This site on a Rhodobacterales thioesterase poses a mixed chemical problem. A binder must satisfy the backbone hydrogen-bonding groups of an exposed strand, cover nonpolar helix surfaces beside it, and accommodate acidic side chains in both regions.

Target sequence: MGETEMTRESVIDRLLARVPYVRWLGVTVDRRGDELTAVLPFSDKLIGNPVLPALHGGVTAAFLETTAVLGLLWATLDGRHGLPDGDEGLPRLPKTIDFTVDYLRSGTARDAYARARVVRLGRRYASVQVEAWQDSRDRPFAQANGHFLMPQG

Starting nanobody (VHH) sequence: ELQLVESGGGLVQAGGSLTVSCAASGFTSSIFAMGWSRQAPGKERELVAYIVSEKTTAYADTVKGRFTISRDNAKNTLYLQMNSLKPEDTAMYYCAALVLYVGGDDLILSGYWGQGTQVTVSG

Predicted starting complex, target first:
């Protein structure tokens, strides 16, 4: 039932469960202090190059985009200014204007982690940066930046 | 089933430009992502560029600023515009697609690859 209040935790849980490609990815979240870390638990289904092996490029790009949206939700739903209601138990989500991912090195057959940094958060527009890593945050395998259209109520 | 056919490869001088394309046919409405990988002689296959949705693009650091990926959804065709080509860009370029669809109670990802198109940069 759509039952739970519109806390940022519950919205994140619903996004992870109800958006088909996000659900397929298996993304989870881990909160450490004030930061939200997206986790892509490894599964063989995520491999695009079985010889290395290496994560599929589309999976990596989708993981970073998902992380950006999660970061925006985390930032906007914490406080008095939520997002207007949308469909299927979710608020109206930010819409991607553009989002550019850089492949820095191959993602390997291990869990991946990512964090978003909301660079600018206005009433209509937001800018977000994302880094994804596996071994060390100092050596990301992918990074991204983009701009989002924020919904208005 | 989904079929991918690359074209547009060839021989080009260093500093030149070339566009490769990939025509998709079959179950194209379920394509979640499309992109390019490449494999140079004696090297492992590497990611070049991907489009996930119409607004998210991804590039290898080695090609960013020189290569542009685009997709024409009406024609189900993926393009890679390659500018400022270097001998290091010489490779077989493979189109790839990810299809995400519902199979019974689960979502299924199926990967598809083309046969490749050769790009050779001389000089």
């Amino acid at each position: 039932m759509g039952e739970t209040e519109m806390t940022r935790e519950s919205v994140i849980d619903r996004l992870l469960a109800r958006v088909p490609y996000v659900r397929w990815l298996g993304v989870t979240v881990d909160r450490r202090g004030d930061e939200l870390t997206a986790v892509l638990p490894f599964s063989d289904k995520l491999i695009g190059n079985p010889v290395l092996p290496a994560l599929h490029g589309g999976v990596t790009a989708a993981f970073l985009e998902t992380t950006a949206v999660l970061g925006l939700l985390w930032a906007t739903l914490d406080g008095r200014h939520g997002l207007p209601d949308g469909d299927e138990g979710l608020p109206r989500l930010p819409k991607t204007i553009d989002f550019t991912v850089d492949y820095l090195r191959s993602g390997t057959a291990r869990d991946a982690y990512a964090r978003a940094r909301v660079v600018r958060l206005g009433r209509r527009y937001a800018s977000v940066q994302v880094e994804a890593w596996q071994d060390s945050r100092d050596r990301p395998f992918a990074q991204a930046n983009g701009h989002f259209l924020m919904p208005q109520g | 089933e989904l079929q991918l056919v690359e074209s547009g490869g060839g021989l080009v001088q260093a500093g030149g430009s070339l566009t490769v394309s990939c025509a998709a046919s079959g179950f194209t409405s379920s394509i979640f992502a499309m992109g390019w990988s490449r494999q140079a002689p004696g090297k492992e296959r590497e990611l070049v560029a991907y489009i996930v949705s119409e607004k998210t693009t991804a590039y290898a650091d080695t090609v960013k600023g020189r290569f542009t990926i685009s997709r024409d959804n009406a024609k189900n065709t993926l393009y890679l515009q390659m500018n400022s080509l270097k001998p290091e860009d010489t490779a077989m370029y493979y189109c790839a697609a990810l299809v995400l669809y519902v199979g019974g109670d689960d979502l299924i990802l199926s990967g598809y690859w083309g046969q490749g198109t050769q790009v050779t940069v001389s000089g």

All structures and binding outcomes here are computed from a model's assessment of the interface, not measured. Residues are numbered sequentially along each chain, without an antibody numbering scheme. Each candidate is made from the template, meaning the best design so far, and CDR1, CDR2 and CDR3 are the binder's variable loops.

## Candidate 1: position 59

Problem: Binder Y59, in CDR2, forms backbone hydrogen bonds with target V101 and Y103. Would you expect Y to D at position 59 to destabilise the complex?

Solution: Yes, the complex is predicted to be greatly destabilised. No reliable binding pose emerges. A plausible cause is repulsion between the new carboxylate and target D102, just where the strands must pair.

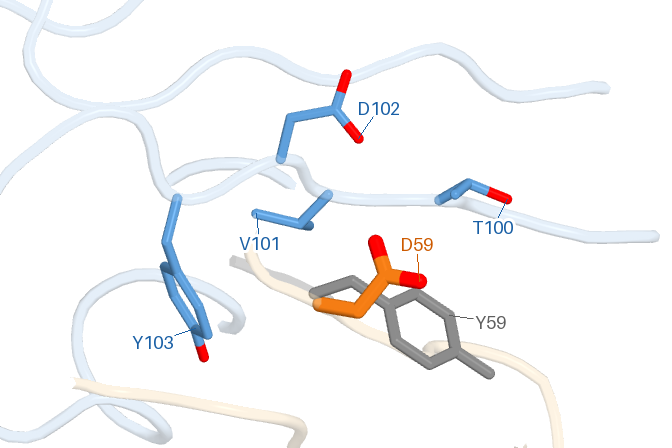
Y to D at position 59, with the old side chain gray, the new one orange, and target T100, V101, D102 and Y103 blue. These views use one predicted model apiece and draw its polar contacts as dashes; the discussion ignores those that don't recur across predictions.

## Candidate 2: position 33

Problem: Binder A33, in CDR1, only grazes target G58. Is A to S at position 33 a gain, a loss or a wash?

Solution: A predicted loss. The binder's placement becomes uncertain, and so faint a contact explains little. The added hydroxyl may be buried without a partner.

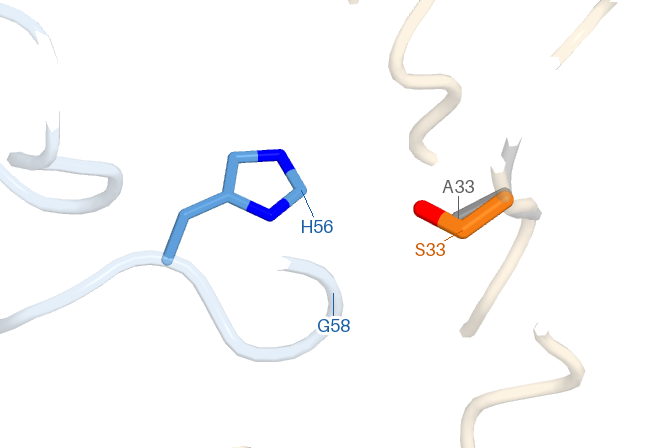
A to S at position 33, near target H56 and G58.

## Candidate 3: position 58

Problem: Binder A58, in CDR2, rests against target V101 and Y103. What is the verdict on A to I at position 58?

Solution: Unfavourable, with much weaker predicted binding and no dependable pose. Isoleucine suits nonpolar neighbours chemically, but it branches right beside the backbone, where there may be too little room.

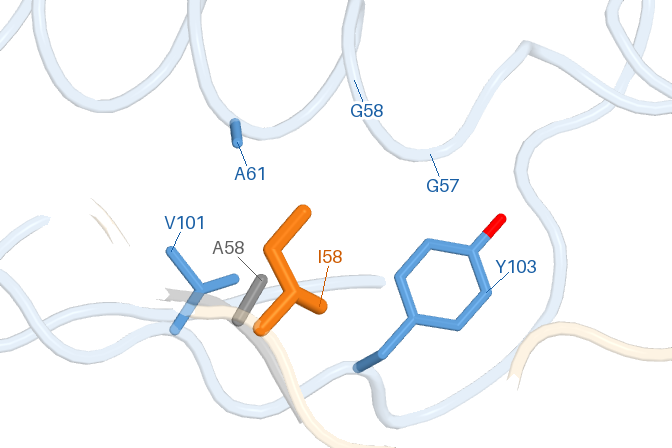
A to I at position 58, with target G57, G58, A61, V101 and Y103.

## Candidate 4: position 59

Problem: Binder Y59 pairs through its backbone with target V101 and Y103. Does Y to S at position 59 strengthen or weaken the complex?

Solution: It is predicted to do neither, so the template keeps tyrosine. Serine preserves the backbone bonds, although binder L107 loses contact with target R23. The ring seems dispensable, which suggests that aspartate suffers for its charge more than its size.

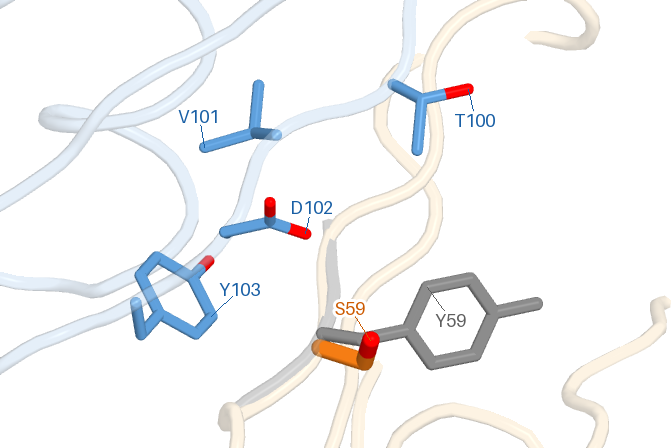
Y to S at position 59, beside target T100, V101, D102 and Y103.

## Candidate 5: positions 56 and 59

Problem: In CDR2, binder T56 hydrogen-bonds to target E65 and touches F99, while binder Y59 pairs with the target strand. Do T to R at position 56 and Y to V at position 59 make the binder stick better?

Solution: No, predicted binding is far worse, and no convincing complex forms. Arginine could complement target E65 but may be too long for this space. The effects of the two mutations cannot be separated.

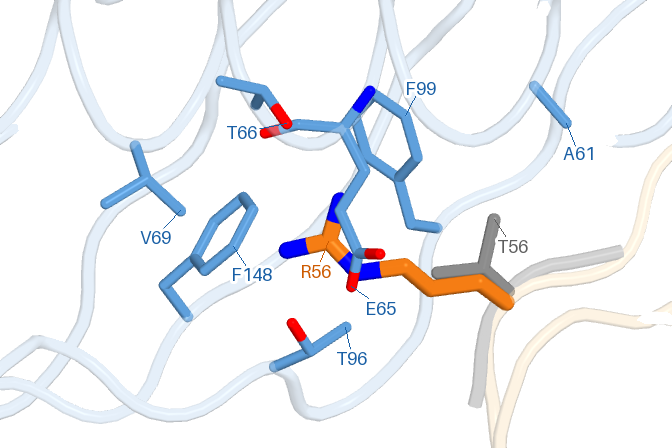
T to R at position 56, with the variant laid onto the earlier design's pose near target A61, E65, T96 and F99.

## Candidate 6: position 56

Problem: Binder T56 sits between target E65, on a helix, and F99, on the strand. Does T to Q at position 56 weaken the interaction?

Solution: Yes, the modelled interaction weakens sharply, leaving no trustworthy pose. Glutamine can also form hydrogen bonds, so polarity alone appears insufficient. Its extra length probably fits poorly here.

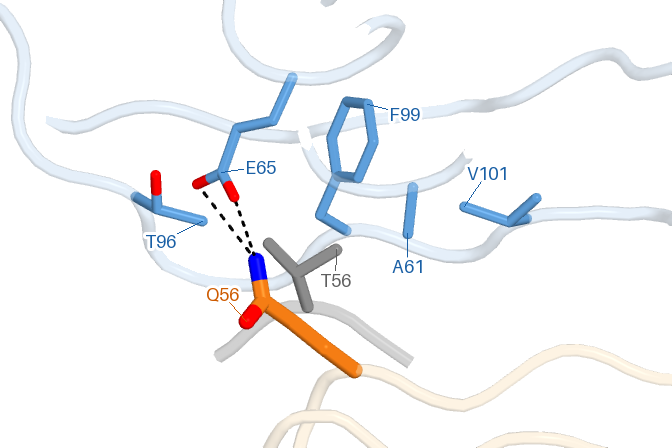
T to Q at position 56, among target A61, E65, T96, F99 and V101.

## Candidate 7: position 32

Problem: Binder F32, in CDR1, lies against target Y21 and A62. Would you expect F to E at position 32 to destabilise the complex?

Solution: Yes, the complex is predicted to be less stable, and its geometry is unresolved. Glutamate likely gives up aromatic packing and brings a charge that is costly to bury against these helices.

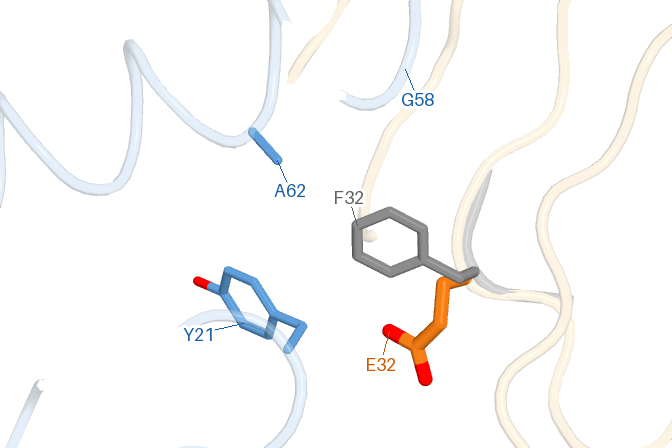
F to E at position 32, with target Y21, G58 and A62.

## Candidate 8: positions 100 and 108

Problem: In CDR3, binder L100 covers target P20, Y21 and W24, while binder I108 just brushes that tryptophan. Are L to F at position 100 and I to L at position 108 a gain, a loss or a wash?

Solution: A computed loss, with no settled pose. The rigid phenyl ring may fit this patch less well than leucine, though the mutation at 108 could also contribute.

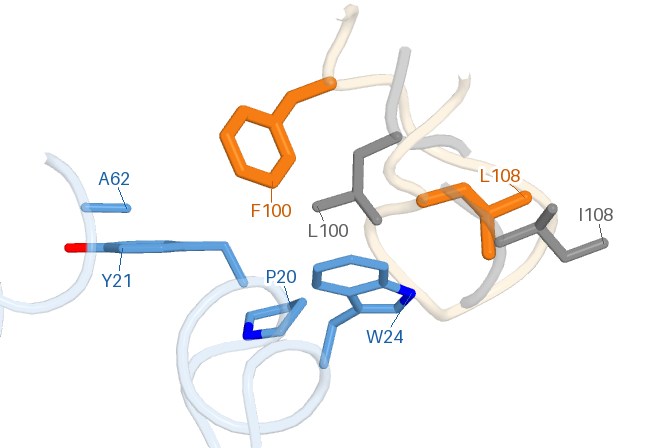
L to F at position 100 and I to L at position 108, near target P20, Y21, W24 and A62.

## Candidate 9: positions 56 and 100

Problem: Binder T56 contacts target E65 and F99, and binder L100 contacts target P20, Y21 and W24. What is the verdict on T to R at position 56 with L to Q at position 100?

Solution: Strongly unfavourable for predicted binding. The binder cannot be placed reliably. Crowding at 56 and a polar amide on a nonpolar patch at 100 are both plausible causes, and neither is isolated.

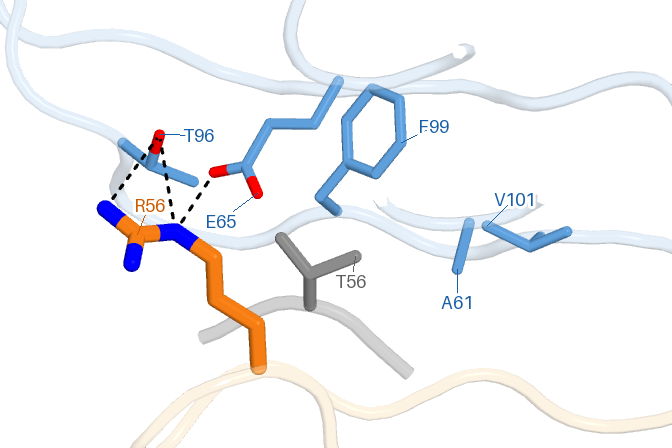
T to R at position 56, among target A61, E65, T96, F99 and V101.

## Candidate 10: position 109

Problem: Binder L109, in CDR3, leans on target W24. Does L to M at position 109 strengthen or weaken the complex?

Solution: It strengthens the modelled complex, and M109 enters the template. Methionine touches the same tryptophan, so the contacts alone do not explain the gain. Its flexible, sulfur-containing chain may settle better against the ring.

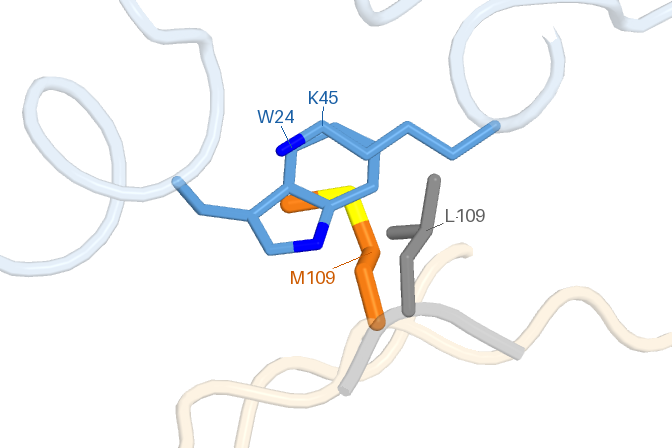
L to M at position 109, with target W24 and K45.

## Candidate 11: position 98

Problem: Binder L98, in CDR3, meets target H56 and G58. Does L to T at position 98 make the binder stick better?

Solution: No, binding is expected to be much worse, and no clear pose results. Shorter and more polar, threonine probably cannot cover the surface that leucine reaches.

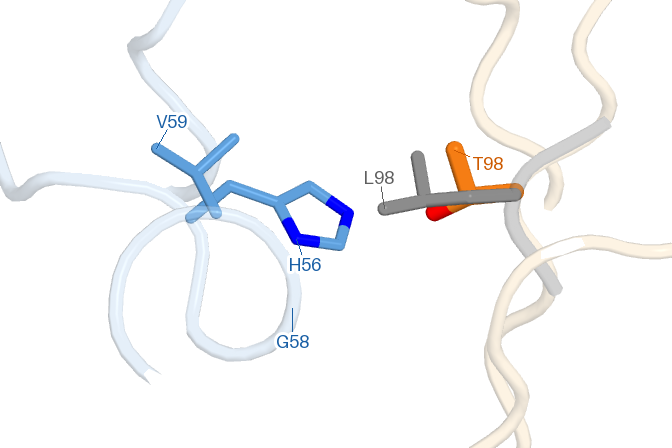
L to T at position 98, near target H56, G58 and V59.

## Candidate 12: position 98

Problem: The template still has L98 against target H56 and G58. Does L to G at position 98 weaken the interaction?

Solution: Yes, the predicted interaction is far weaker, without a credible pose. Removing the side chain likely leaves a gap and may loosen CDR3. Like threonine, glycine points to a need for nonpolar bulk here.

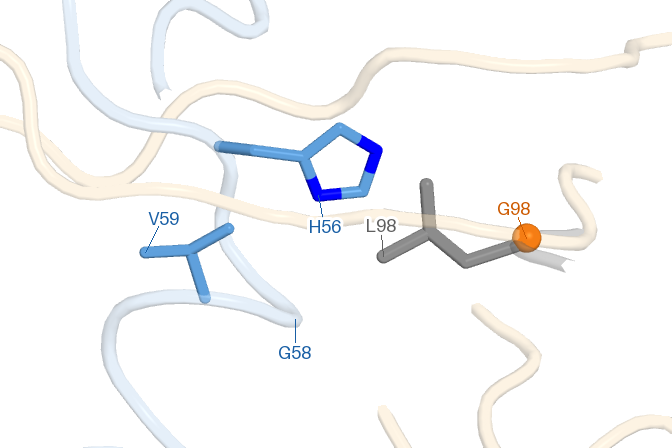
L to G at position 98, with the variant laid onto the earlier design's pose beside target H56, G58 and V59.

## Candidate 13: positions 57 and 58

Problem: In CDR2, binder T57 makes backbone hydrogen bonds with target F99 and V101, and binder A58 touches target V101 and Y103. Would you expect T to K at position 57 with A to L at position 58 to destabilise the complex?

Solution: No, the complex is predicted to be stabilised, and both mutations join M109 in the template. K57 keeps the backbone bonds, while L58 retains alanine's partners and also reaches target T60 and A61. Elsewhere, binder T56 gains packing against target E65, and binder Y59 against target T100. Binder E44, L47 and L98 lose contact with target L52, G57 and G58, respectively.

Leucine branches farther from the backbone than isoleucine, so it may fill this space without crowding the paired strands. That is an inference, since K57 could share the credit.

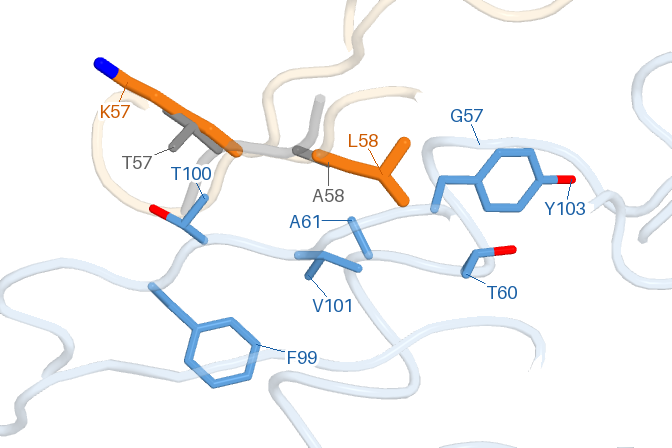
T to K at position 57 and A to L at position 58, with target T60, A61, F99, V101 and Y103.

## Candidate 14: position 56

Problem: Binder T56 now presses against target E65 and F99 and still hydrogen-bonds to the glutamate. Is T to V at position 56 a gain, a loss or a wash?

Solution: A predicted loss, so threonine stays. Valine touches target A61, E65 and F99, but the hydrogen bond disappears, as does the contact between binder Y50 and target G58. Because valine has nearly threonine's shape, the missing hydroxyl is the likely cause.

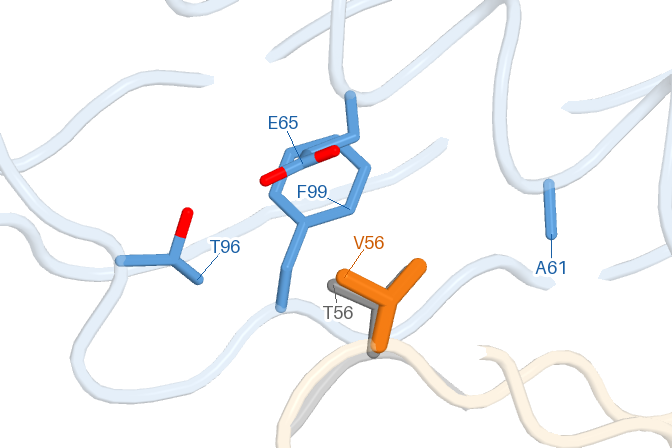
T to V at position 56, among target A61, E65, T96 and F99.

## Candidate 15: position 53

Problem: Binder S53, in CDR2, has no consistent contact with the target. What is the verdict on S to R at position 53?

Solution: Favourable: predicted binding improves greatly, and R53 is carried forward. Arginine lies against target Y21 and forms a salt bridge with target E65. Binder L47, V52 and L100 also pick up contacts with target G57, G58 and P20, respectively. The long side chain probably spans a gap that serine cannot, supplying both packing and a complementary charge.

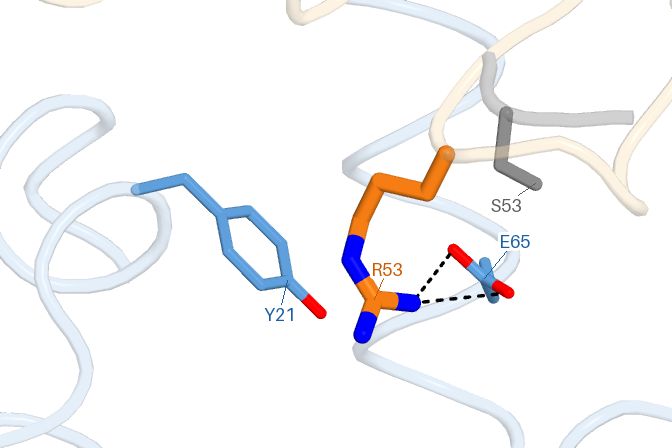
S to R at position 53, with target Y21 and E65.

## Candidate 16: position 56

Problem: Binder T56 nestles among target A61, E65 and F99, hydrogen-bonded to the glutamate. Does T to Y at position 56 strengthen or weaken the complex?

Solution: It severely weakens the computed complex, and the pose becomes unreliable. Tyrosine has a hydroxyl, but carries it at the end of a ring that probably cannot fit here.

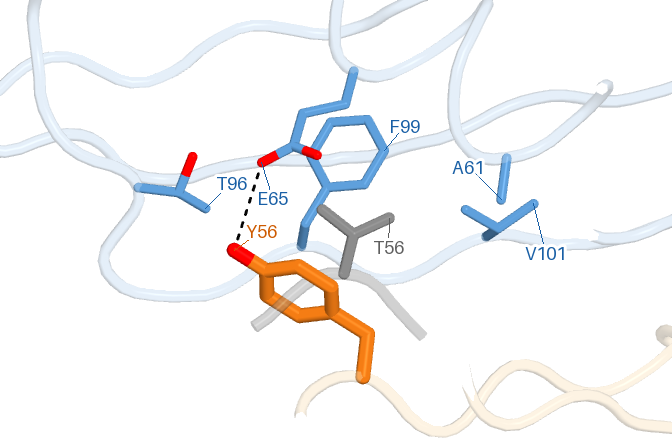
T to Y at position 56, among target A61, E65, T96, F99 and V101.

## Candidate 17: position 50

Problem: Binder Y50, in CDR2, lies over target H56, G57 and G58. Does Y to R at position 50 make the binder stick better?

Solution: No, predicted binding is far worse, with no well-defined pose. The target's glycines expose backbone that a flat ring can cover. Arginine likely loses that fit and adds a charge with no acidic partner among these residues.

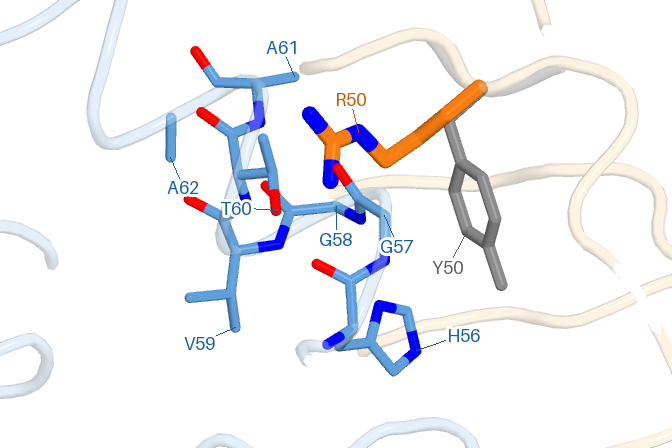
Y to R at position 50, with the variant laid onto the earlier design's pose near target H56, G57 and G58.

## What this target wants

The best design overall is candidate 15, which has a confidently modelled interface and far better predicted binding than the start. It carries S to R at position 53, T to K at position 57, A to L at position 58 and L to M at position 109.

Final sequence: ELQLVESGGGLVQAGGSLTVSCAASGFTSSIFAMGWSRQAPGKERELVAYIVREKTKLYADTVKGRFTISRDNAKNTLYLQMNSLKPEDTAMYYCAALVLYVGGDDLIMSGYWGQGTQVTVSG

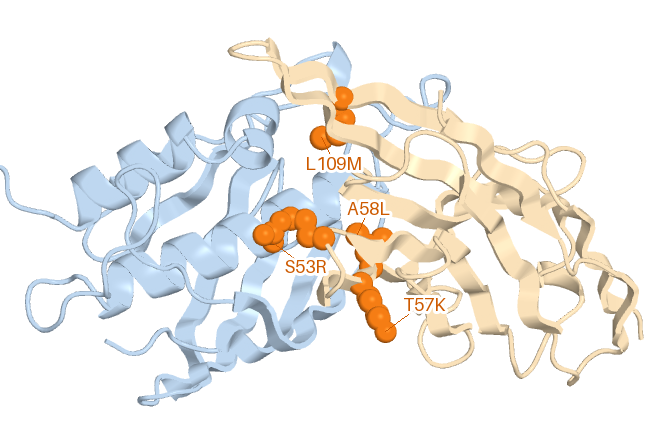
The whole final complex, with the target pale blue, the binder pale orange, and side chains that differ from the start as orange spheres.

The predictions favor a binder whose CDR2 pairs with the target's strand. The backbones of binder K55, K57 and Y59, joined by framework D61, bond along target F99, V101 and Y103. Within that stretch, position 56 favors a compact side chain with a hydroxyl, and leucine does well at 58 alongside K57. Position 59 accepts serine as well as tyrosine.

Positive charge is favored where it has room to reach an acid, as binder R53 does with target E65 and binder K64 with target D102. The remaining surface favors aromatic residues at binder positions 32 and 50 and leucine at 98. Binder L100, L107 and M109 provide nonpolar cover for the target helix bearing P20, Y21 and W24.

The predictions argue against long, bulky or purely nonpolar side chains at binder position 56, isoleucine at 58, acids at 32 or 59, serine at 33, arginine at 50 and small residues at 98.